User: The target is a DUF4433 domain-containing protein from a viral metagenome.

Target sequence: MRIKLYHFTSRHHIRGCIKEGLKFGHIPVSIDPPKIIPGYQWLTKNKSFEQEWEKYSSLKYRRNYYQITIIIPKKYQKNLYKWLFFCKNTTNPEIINASKTLNMFGDPHKWYIYRGIVSPDWFVKVNINPEYTKSGRGLRIW

Starting nanobody, numbered sequentially: DVQLQASGGGSVQAGGSLRLSCVASQNNVIFYQVGWYRQVPGSQRERVALILSFLIDYAGSVEGRFTISRDNAKNSIYLQMNNLKPEDSAVYYCRAGNDFVYWGQGTQVTVSS

Predicted structure:
């Protein structure tokens, strides 16, 4: 099955992505104390730069500056999961509990997770969010 | 049935230059991702240079010495290699893709001391 998936990222992270791939993603499972499950990269079928999760970000930099288009080769798709299917089939109570909050913010029916590193060799193209190209002159610096 | 034809390899003294070319048989395969990779027998293939849309990236060992470019009108990808070193000796492969990935057949570069 060939499926186009998208990853949105910042000016701070794009260079690491194209050199090493997507490797630092995680499932957040607690805020206090902070706890994550590492080794999972987030992807979406929603190609729009207007991602709901970006509206609620407290980060000082935009995570929707670049859209990376990704096609995962068939032999690696065993590590690719639809997020809501993953939530329904997990027995991990931390994921079950955290998903209730995570699924409130965005389009969870369009989310995928990949267990492992999403290789930069699987990147097809990169687009810039049109909001940041309206001046026609350059990159914003934050 | 897309083919990438690589050329421009050869033998050169250290400090010399070579220009590799890669011609695609169809015009729509070099629009997005294009790159040059190299492989020495017994080693893993190493990415040397990449154009991903408007972003360009180089392996640290070649940065400042190699320049990747493409010419969409000629369906061609280039690698200008300056100040060549013996460790640059390898078979160089071009790679291009859109929704599919295609590889050239390779061209040998040999740099002597």
């Amino acid at each position: 099955m060939r499926i186009k998936l998208y990853h949105f990222t910042s000016r701070h992270h794009i260079r690491g992505c194209i050199k090493e791939g997507l490797k630092f993603g995680h499932i957040p499972v607690s805020i206090d104390p902070p706890k994550i499950i590492p080794g999972y990269q987030w992807l979406t079928k929603n190609k729009s730069f207007e991602q709901e999760w970006e509206k609620y970000s407290s980060l000082k930099y935009r995570r929707n500056y670049y859209q990376i288009t990704i096609i995962i080769p068939k032999k690696y798709q065993k590590n690719l999961y639809k997020w809501l299917f993953f939530c329904k089939n997990t027995t991990n109570p931390e994921i079950i509990n955290a998903s209730k909050t995570l699924n409130m913010f965005g389009d969870p029916h369009k989310w995928y997770i990949y267990r492992g590193i999403v290789s930069p060799d699987w990147f097809v193209k990169v687009n810039i969010n049109p909001e940041y190209t309206k001046s026609g002159r350059g990159l914003r610096i934050w | 049935d897309v083919q990438l034809q690589a050329s421009g390899g050869g033998s050169v003294q250290a400090g010399g230059s070579l220009r590799l070319s890669c011609v695609a048989s169809q015009n729509n395969v070099i629009f997005y991702q294009v790159g040059w990779y190299r492989q020495v027998p017994g080693s893993q293939r190493e990415r040397v240079a990449l154009i991903l849309s408007f972003l360009i990236d180089y392996a640290g060992s070649v940065e400042g010495r190699f320049t990747i470019s493409r010419d969409n009108a000629k369906n061609s990808i280039y690698l200008q290699m300056n100040n060549l070193k013996p460790e640059d000796s390898a078979v160089y492969y071009c790679r291009a893709g859109n929704d599919f990935v295609y590889w050239g057949q390779g061209t040998q570069v040999t740099v002597s001391s």

Reply: All structures and binding outcomes here are computed rather than measured.

User: The binder's S53, in CDR2, packs against the target's V126 and hydrogen-bonds to its backbone. What does S53V do?

Reply: The modelled interaction gets much weaker, and the mutant has no reliable pose. Valine adds a branch and lacks the hydroxyl, so it probably leaves the target's backbone without a partner.

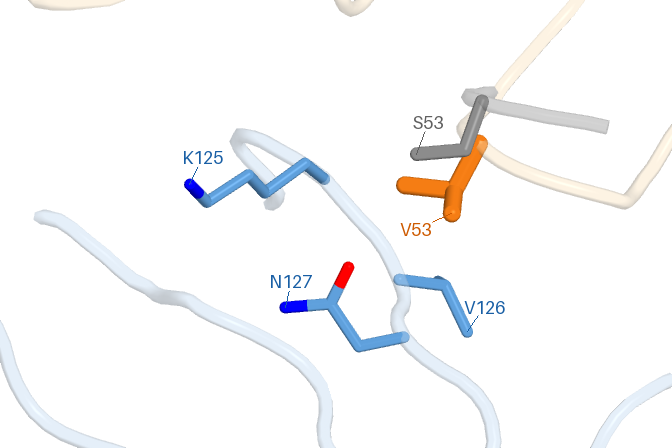
S53V overlaid on the earlier pose near target K125, V126 and N127, with the old side chain gray, the new one orange and the target blue. Throughout, dashed lines are the polar contacts of just the one model drawn; the text follows the consensus of the predictions, so the two can differ.

User: What about S53L at the same contact with target V126?

Reply: Again the predicted interaction is far weaker, with no dependable placement. Leucine cannot supply that hydrogen bond either, so greater hydrophobic reach seems a poor substitute.

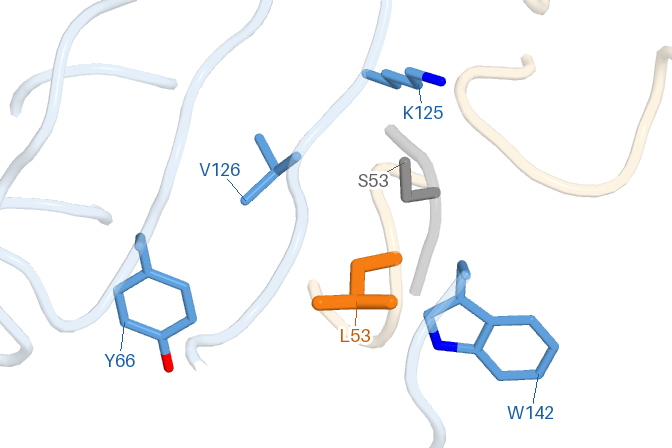
S53L with target Y66, K125, V126 and W142.

User: In CDR3, R95 hydrogen-bonds to the backbone of target D121. How does R95Q fare?

Reply: It weakens the modelled interaction sharply and leaves the pose uncertain. Glutamine can donate hydrogen bonds, but may lack the reach or positive charge needed beside this acidic residue.

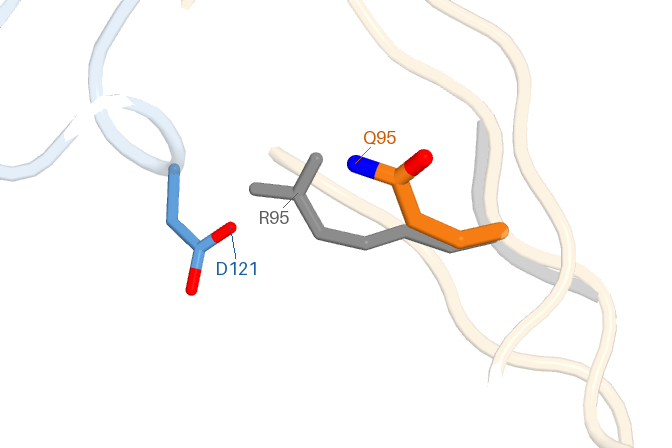
R95Q overlaid on the earlier pose beside target D121.

User: Y32, in CDR1, rests against target K125. What happens with Y32N?

Reply: The modelled interaction gets stronger, and this mutant becomes the current lead. N32 still touches K125, so the contacts don't explain the gain. A smaller polar group may sit more comfortably beside the lysine.

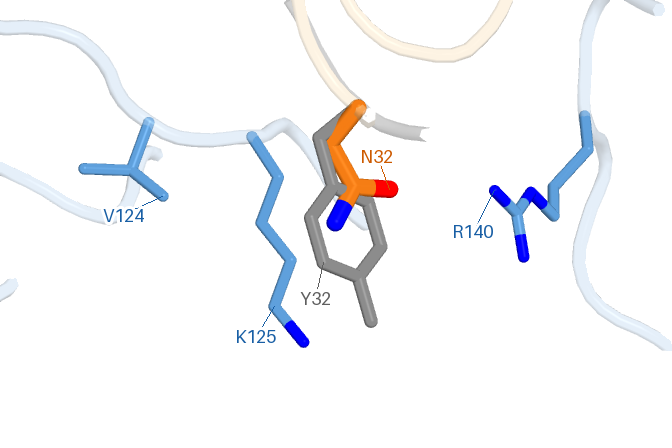
Y32N with target V124, K125 and R140.

User: Next is Q33E/L52G/L55K. Q33 hydrogen-bonds to the backbone of target F123, L52 packs on target F123, K125 and V126, and L55 on target I14, I18 and V126.

Reply: Compared with the current lead, the modelled interaction is much weaker, and no convincing pose emerges. Glutamate loses the amide donor, glycine removes packing, and lysine brings charge to a hydrophobic patch. Any of these could be responsible.

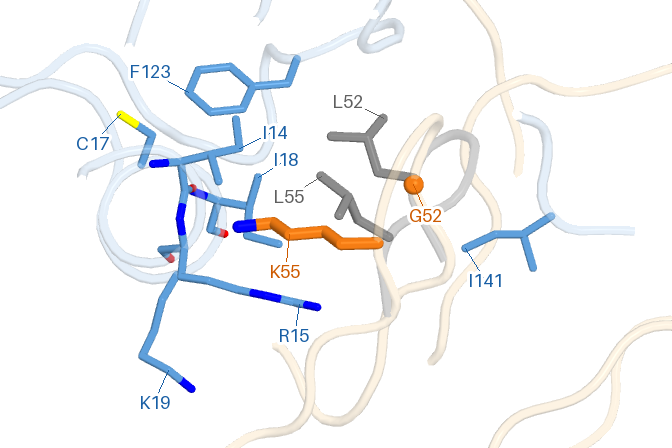
L52G and L55K overlaid on the earlier pose, near target I14, I18 and F123.

User: The current lead's N32 touches target K125. Does N32Q change anything?

Reply: The predicted interaction is essentially unchanged, so N32 stays. Q32 keeps the K125 contact, suggesting room for an amide of either length.

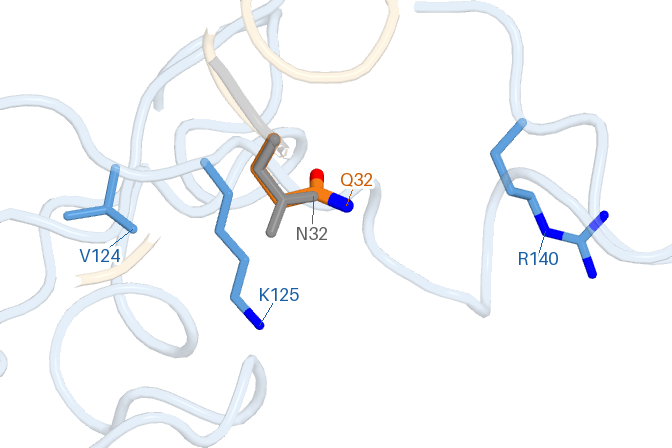
N32Q with target V124, K125 and R140.

User: And S53G, where serine packs and hydrogen-bonds at target V126?

Reply: A large weakening is predicted. G53 makes no lasting contact, the binder's Q33 loses its bond to target F123, and L52 loses target F123 and K125. Since glycine fails along with valine and leucine, bulk alone cannot be the problem. The hydroxyl probably holds the loop in register.

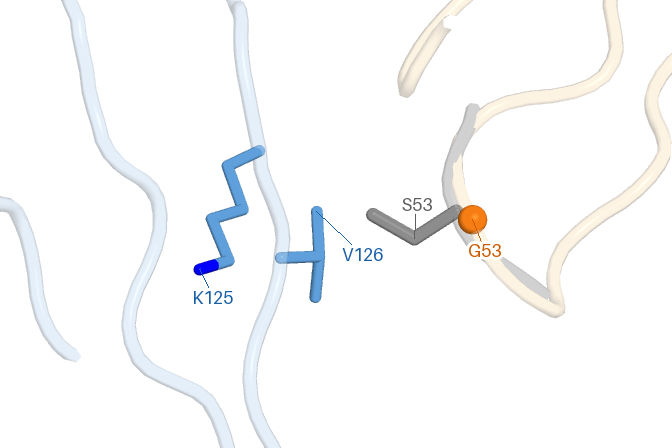
S53G with target K125 and V126.

User: What about Q33L/I56L/D57Y? Q33 bonds to target F123's backbone, I56 grazes target R15, and D57 packs on target I18 and K19, forming a salt bridge with the lysine.

Reply: The modelled interaction gets far weaker. L33 only brushes target F123 and V124, L56 still grazes R15, and Y57 keeps just the K19 packing. The binder's Y58 also loses its backbone bond to K19, and D99 leaves target I71. New packing on target P120 and V124 apparently cannot offset the lost polar contacts, though no single mutation can be blamed.

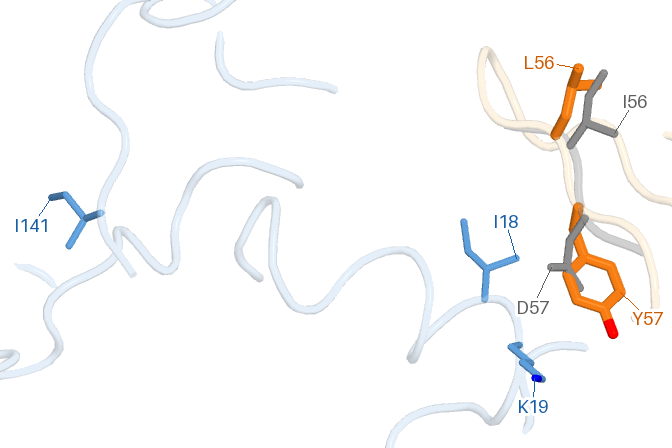
D57Y and I56L with target I18, K19 and I141.

User: Consider F54M/Y58F/R95F. F54 packs on target Y66, V126 and I128, Y58's backbone bonds to target K19, and R95 bonds to target D121's backbone.

Reply: Here the predicted interaction weakens greatly, without a trustworthy pose. Losing R95 is a plausible cause, since R95Q is damaging alone and phenylalanine offers no side-chain donor. The other two mutations may also contribute.

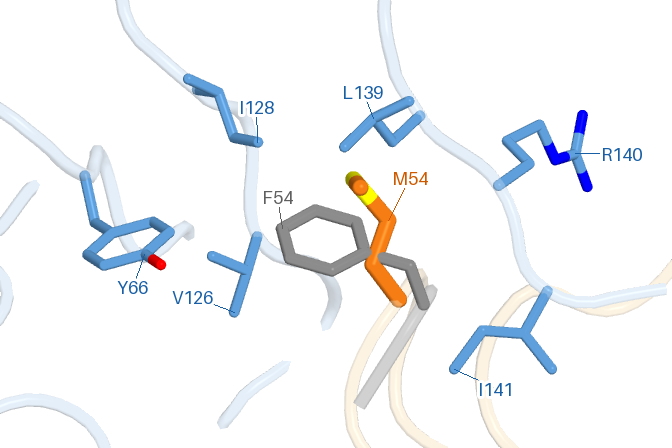
F54M overlaid on the earlier pose near target Y66, V126 and I128.

User: L52 lies against target F123, K125 and V126. How does L52W do?

Reply: The modelled interaction becomes much weaker, and the binder finds no reliable position. The rigid indole is probably too large for the space leucine fills.

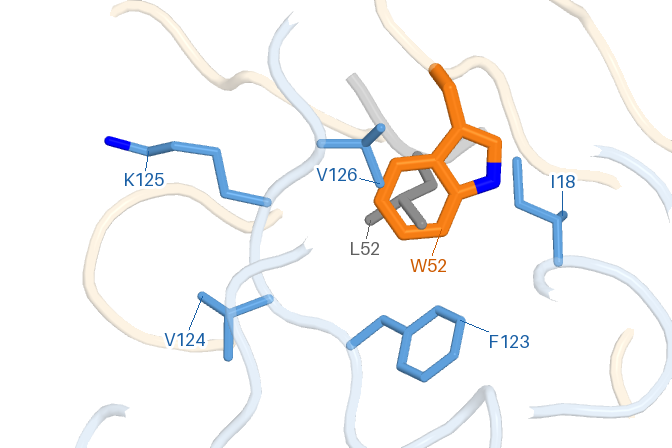
L52W with target I18, F123, K125 and V126.

User: Now L52I/Y58T/G97R. L52 has those same partners, Y58 bonds through its backbone to target K19, and G97 has no persistent contact.

Reply: This strengthens the modelled interaction, and all three mutations carry forward in the current lead. I52 keeps leucine's partners and adds target I18, T58 retains the backbone bond, and R97 bonds to target D121's backbone. The binder's Q33 gains a bond to target P120's backbone, while R47 packs on P120 and shifts its bond from target I18 to K19. Broader packing and another cation near D121 could both help, but their shares are unknown.

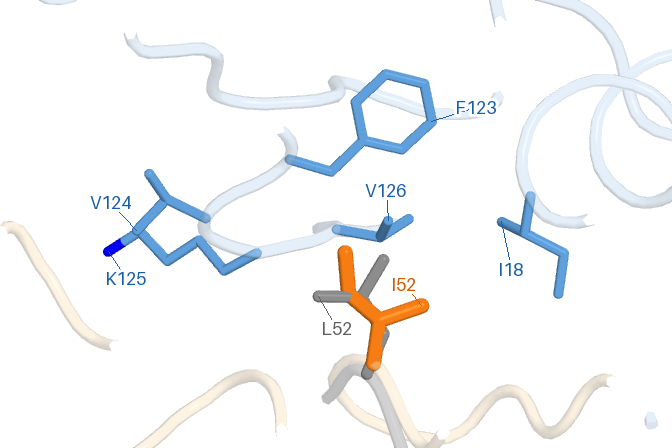
L52I with target I18, F123, K125 and V126.

User: D57 packs on target I18 and K19 and pairs with the lysine's charge. What does D57N do?

Reply: The modelled interaction holds about steady, and D57 is retained. N57 keeps the packing without the salt bridge, while the binder's I52 loses target V126 and T58 loses its bond to K19. The charge appears dispensable when the shape is preserved.

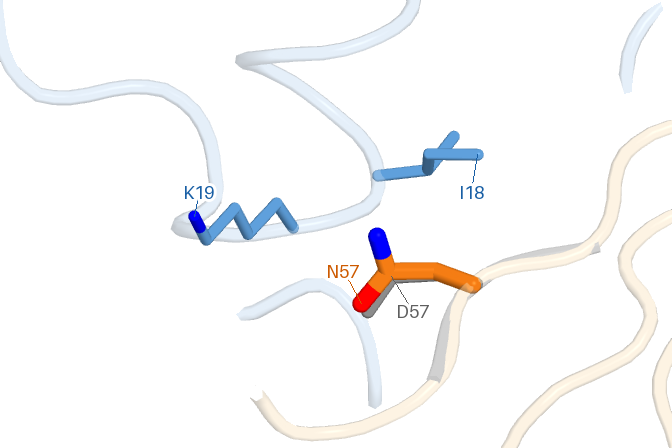
D57N with target I18 and K19.

User: D99 forms a salt bridge with target K4 and touches target I71. And D99E?

Reply: Predicted strength stays about level, so the current lead stands. E99 preserves both contacts and also packs on K4. The flexible lysine can probably accommodate either acid.

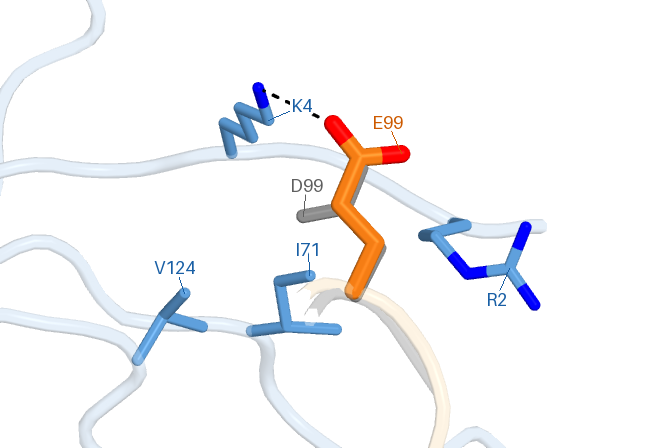
D99E with target R2, K4, I71 and V124.

User: What follows from I52L/N98L/F100Y? I52 packs on target I18, F123, K125 and V126, N98 skims target V124, and F100 rests on target R2.

Reply: The result is a much weaker modelled interaction. L52 loses I18, L98 still skims V124, and Y100 stays on R2. The binder's R47 regains its bond to target I18's backbone, and R97 packs on V124. The reduced packing at 52 may matter, but the CDR3 mutations could too.

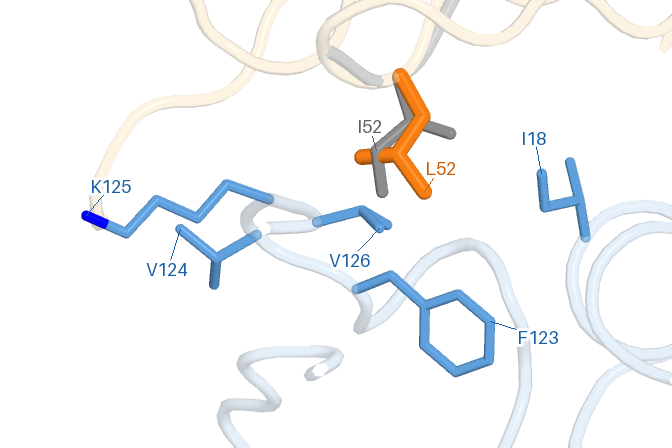
I52L with target I18, F123, K125 and V126.

User: Take N32Y/S53T/T58K. N32 touches target K125, S53 packs and bonds at target V126, and T58's backbone bonds to target K19.

Reply: The modelled interaction gets weaker, so none is kept. Y32 touches target V124 and K125, T53 keeps the hydrogen bond but loses the packing, and K58 keeps the backbone bond. Restoring tyrosine reverses an earlier gain, which may explain some of the loss, though the effects aren't separated.

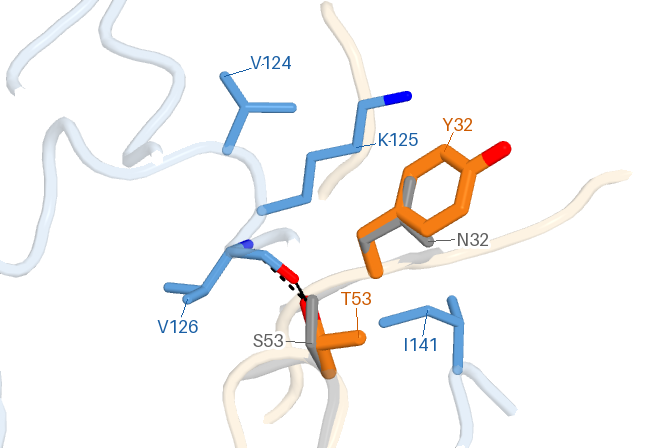
S53T and N32Y with target V124, K125 and V126.

User: N98 makes only glancing contact with target V124. What about N98I?

Reply: It gives a weaker predicted interaction. I98 scarcely meets V124 either, while the binder's R97 gains packing and a hydrogen bond at target W122. These contacts don't explain the decline. A hydrophobic side chain left largely exposed may be unfavorable, which would also fit the mutant containing N98L.

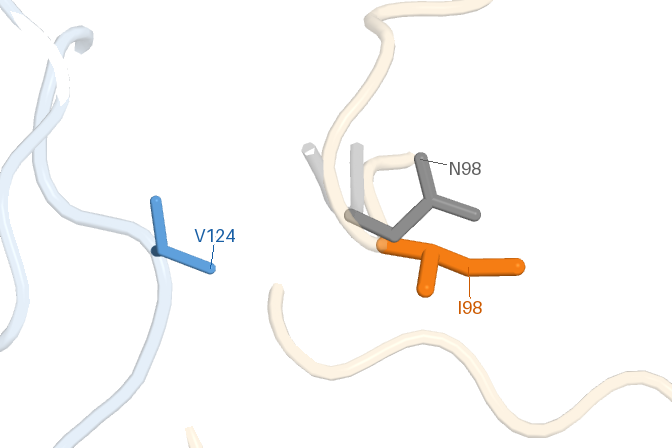
N98I beside target V124.

User: Which design is best overall, and what does this target want?

Reply: The best carries Y32N/L52I/Y58T/G97R. Its modelled interaction is much stronger than the starting design's, and its interface is predicted with confidence.

Final sequence: DVQLQASGGGSVQAGGSLRLSCVASQNNVIFNQVGWYRQVPGSQRERVALIISFLIDTAGSVEGRFTISRDNAKNSIYLQMNNLKPEDSAVYYCRARNDFVYWGQGTQVTVSS

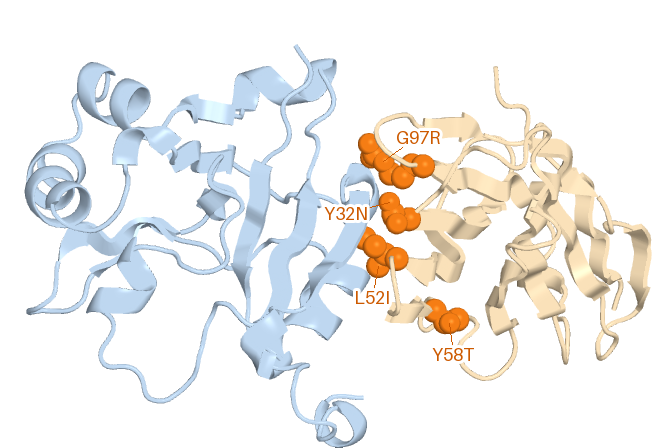
The final complex, with the target pale blue, the binder pale orange and side chains that differ from the start as orange spheres.

The predictions favor a closely fitted CDR2. The binder's S53 supplies a small hydroxyl to target V126's backbone. Around it, I52, F54 and L55 cover a largely hydrophobic surface that includes target I14, I18, Y66, F123, V126 and I128. A medium aliphatic side chain suits 52, while the needs of 54 and 55 are inferred from contacts and combined mutations.

They also favor hydrogen-bond donors around target P120, D121 and F123, supplied by the binder's Q33, Y37, R47, R95 and R97, with the clearest evidence for R95. An amide suits binder position 32 beside target K125, 57 accepts aspartate or asparagine, and 99 accepts either acid opposite target K4. Position 58 makes its bond through the backbone, whichever side chain it carries in the posed mutants.

The changes to avoid, by these predictions, are removing the hydroxyl at 53, tryptophan at 52, replacing R95, and a hydrophobic side chain at 98.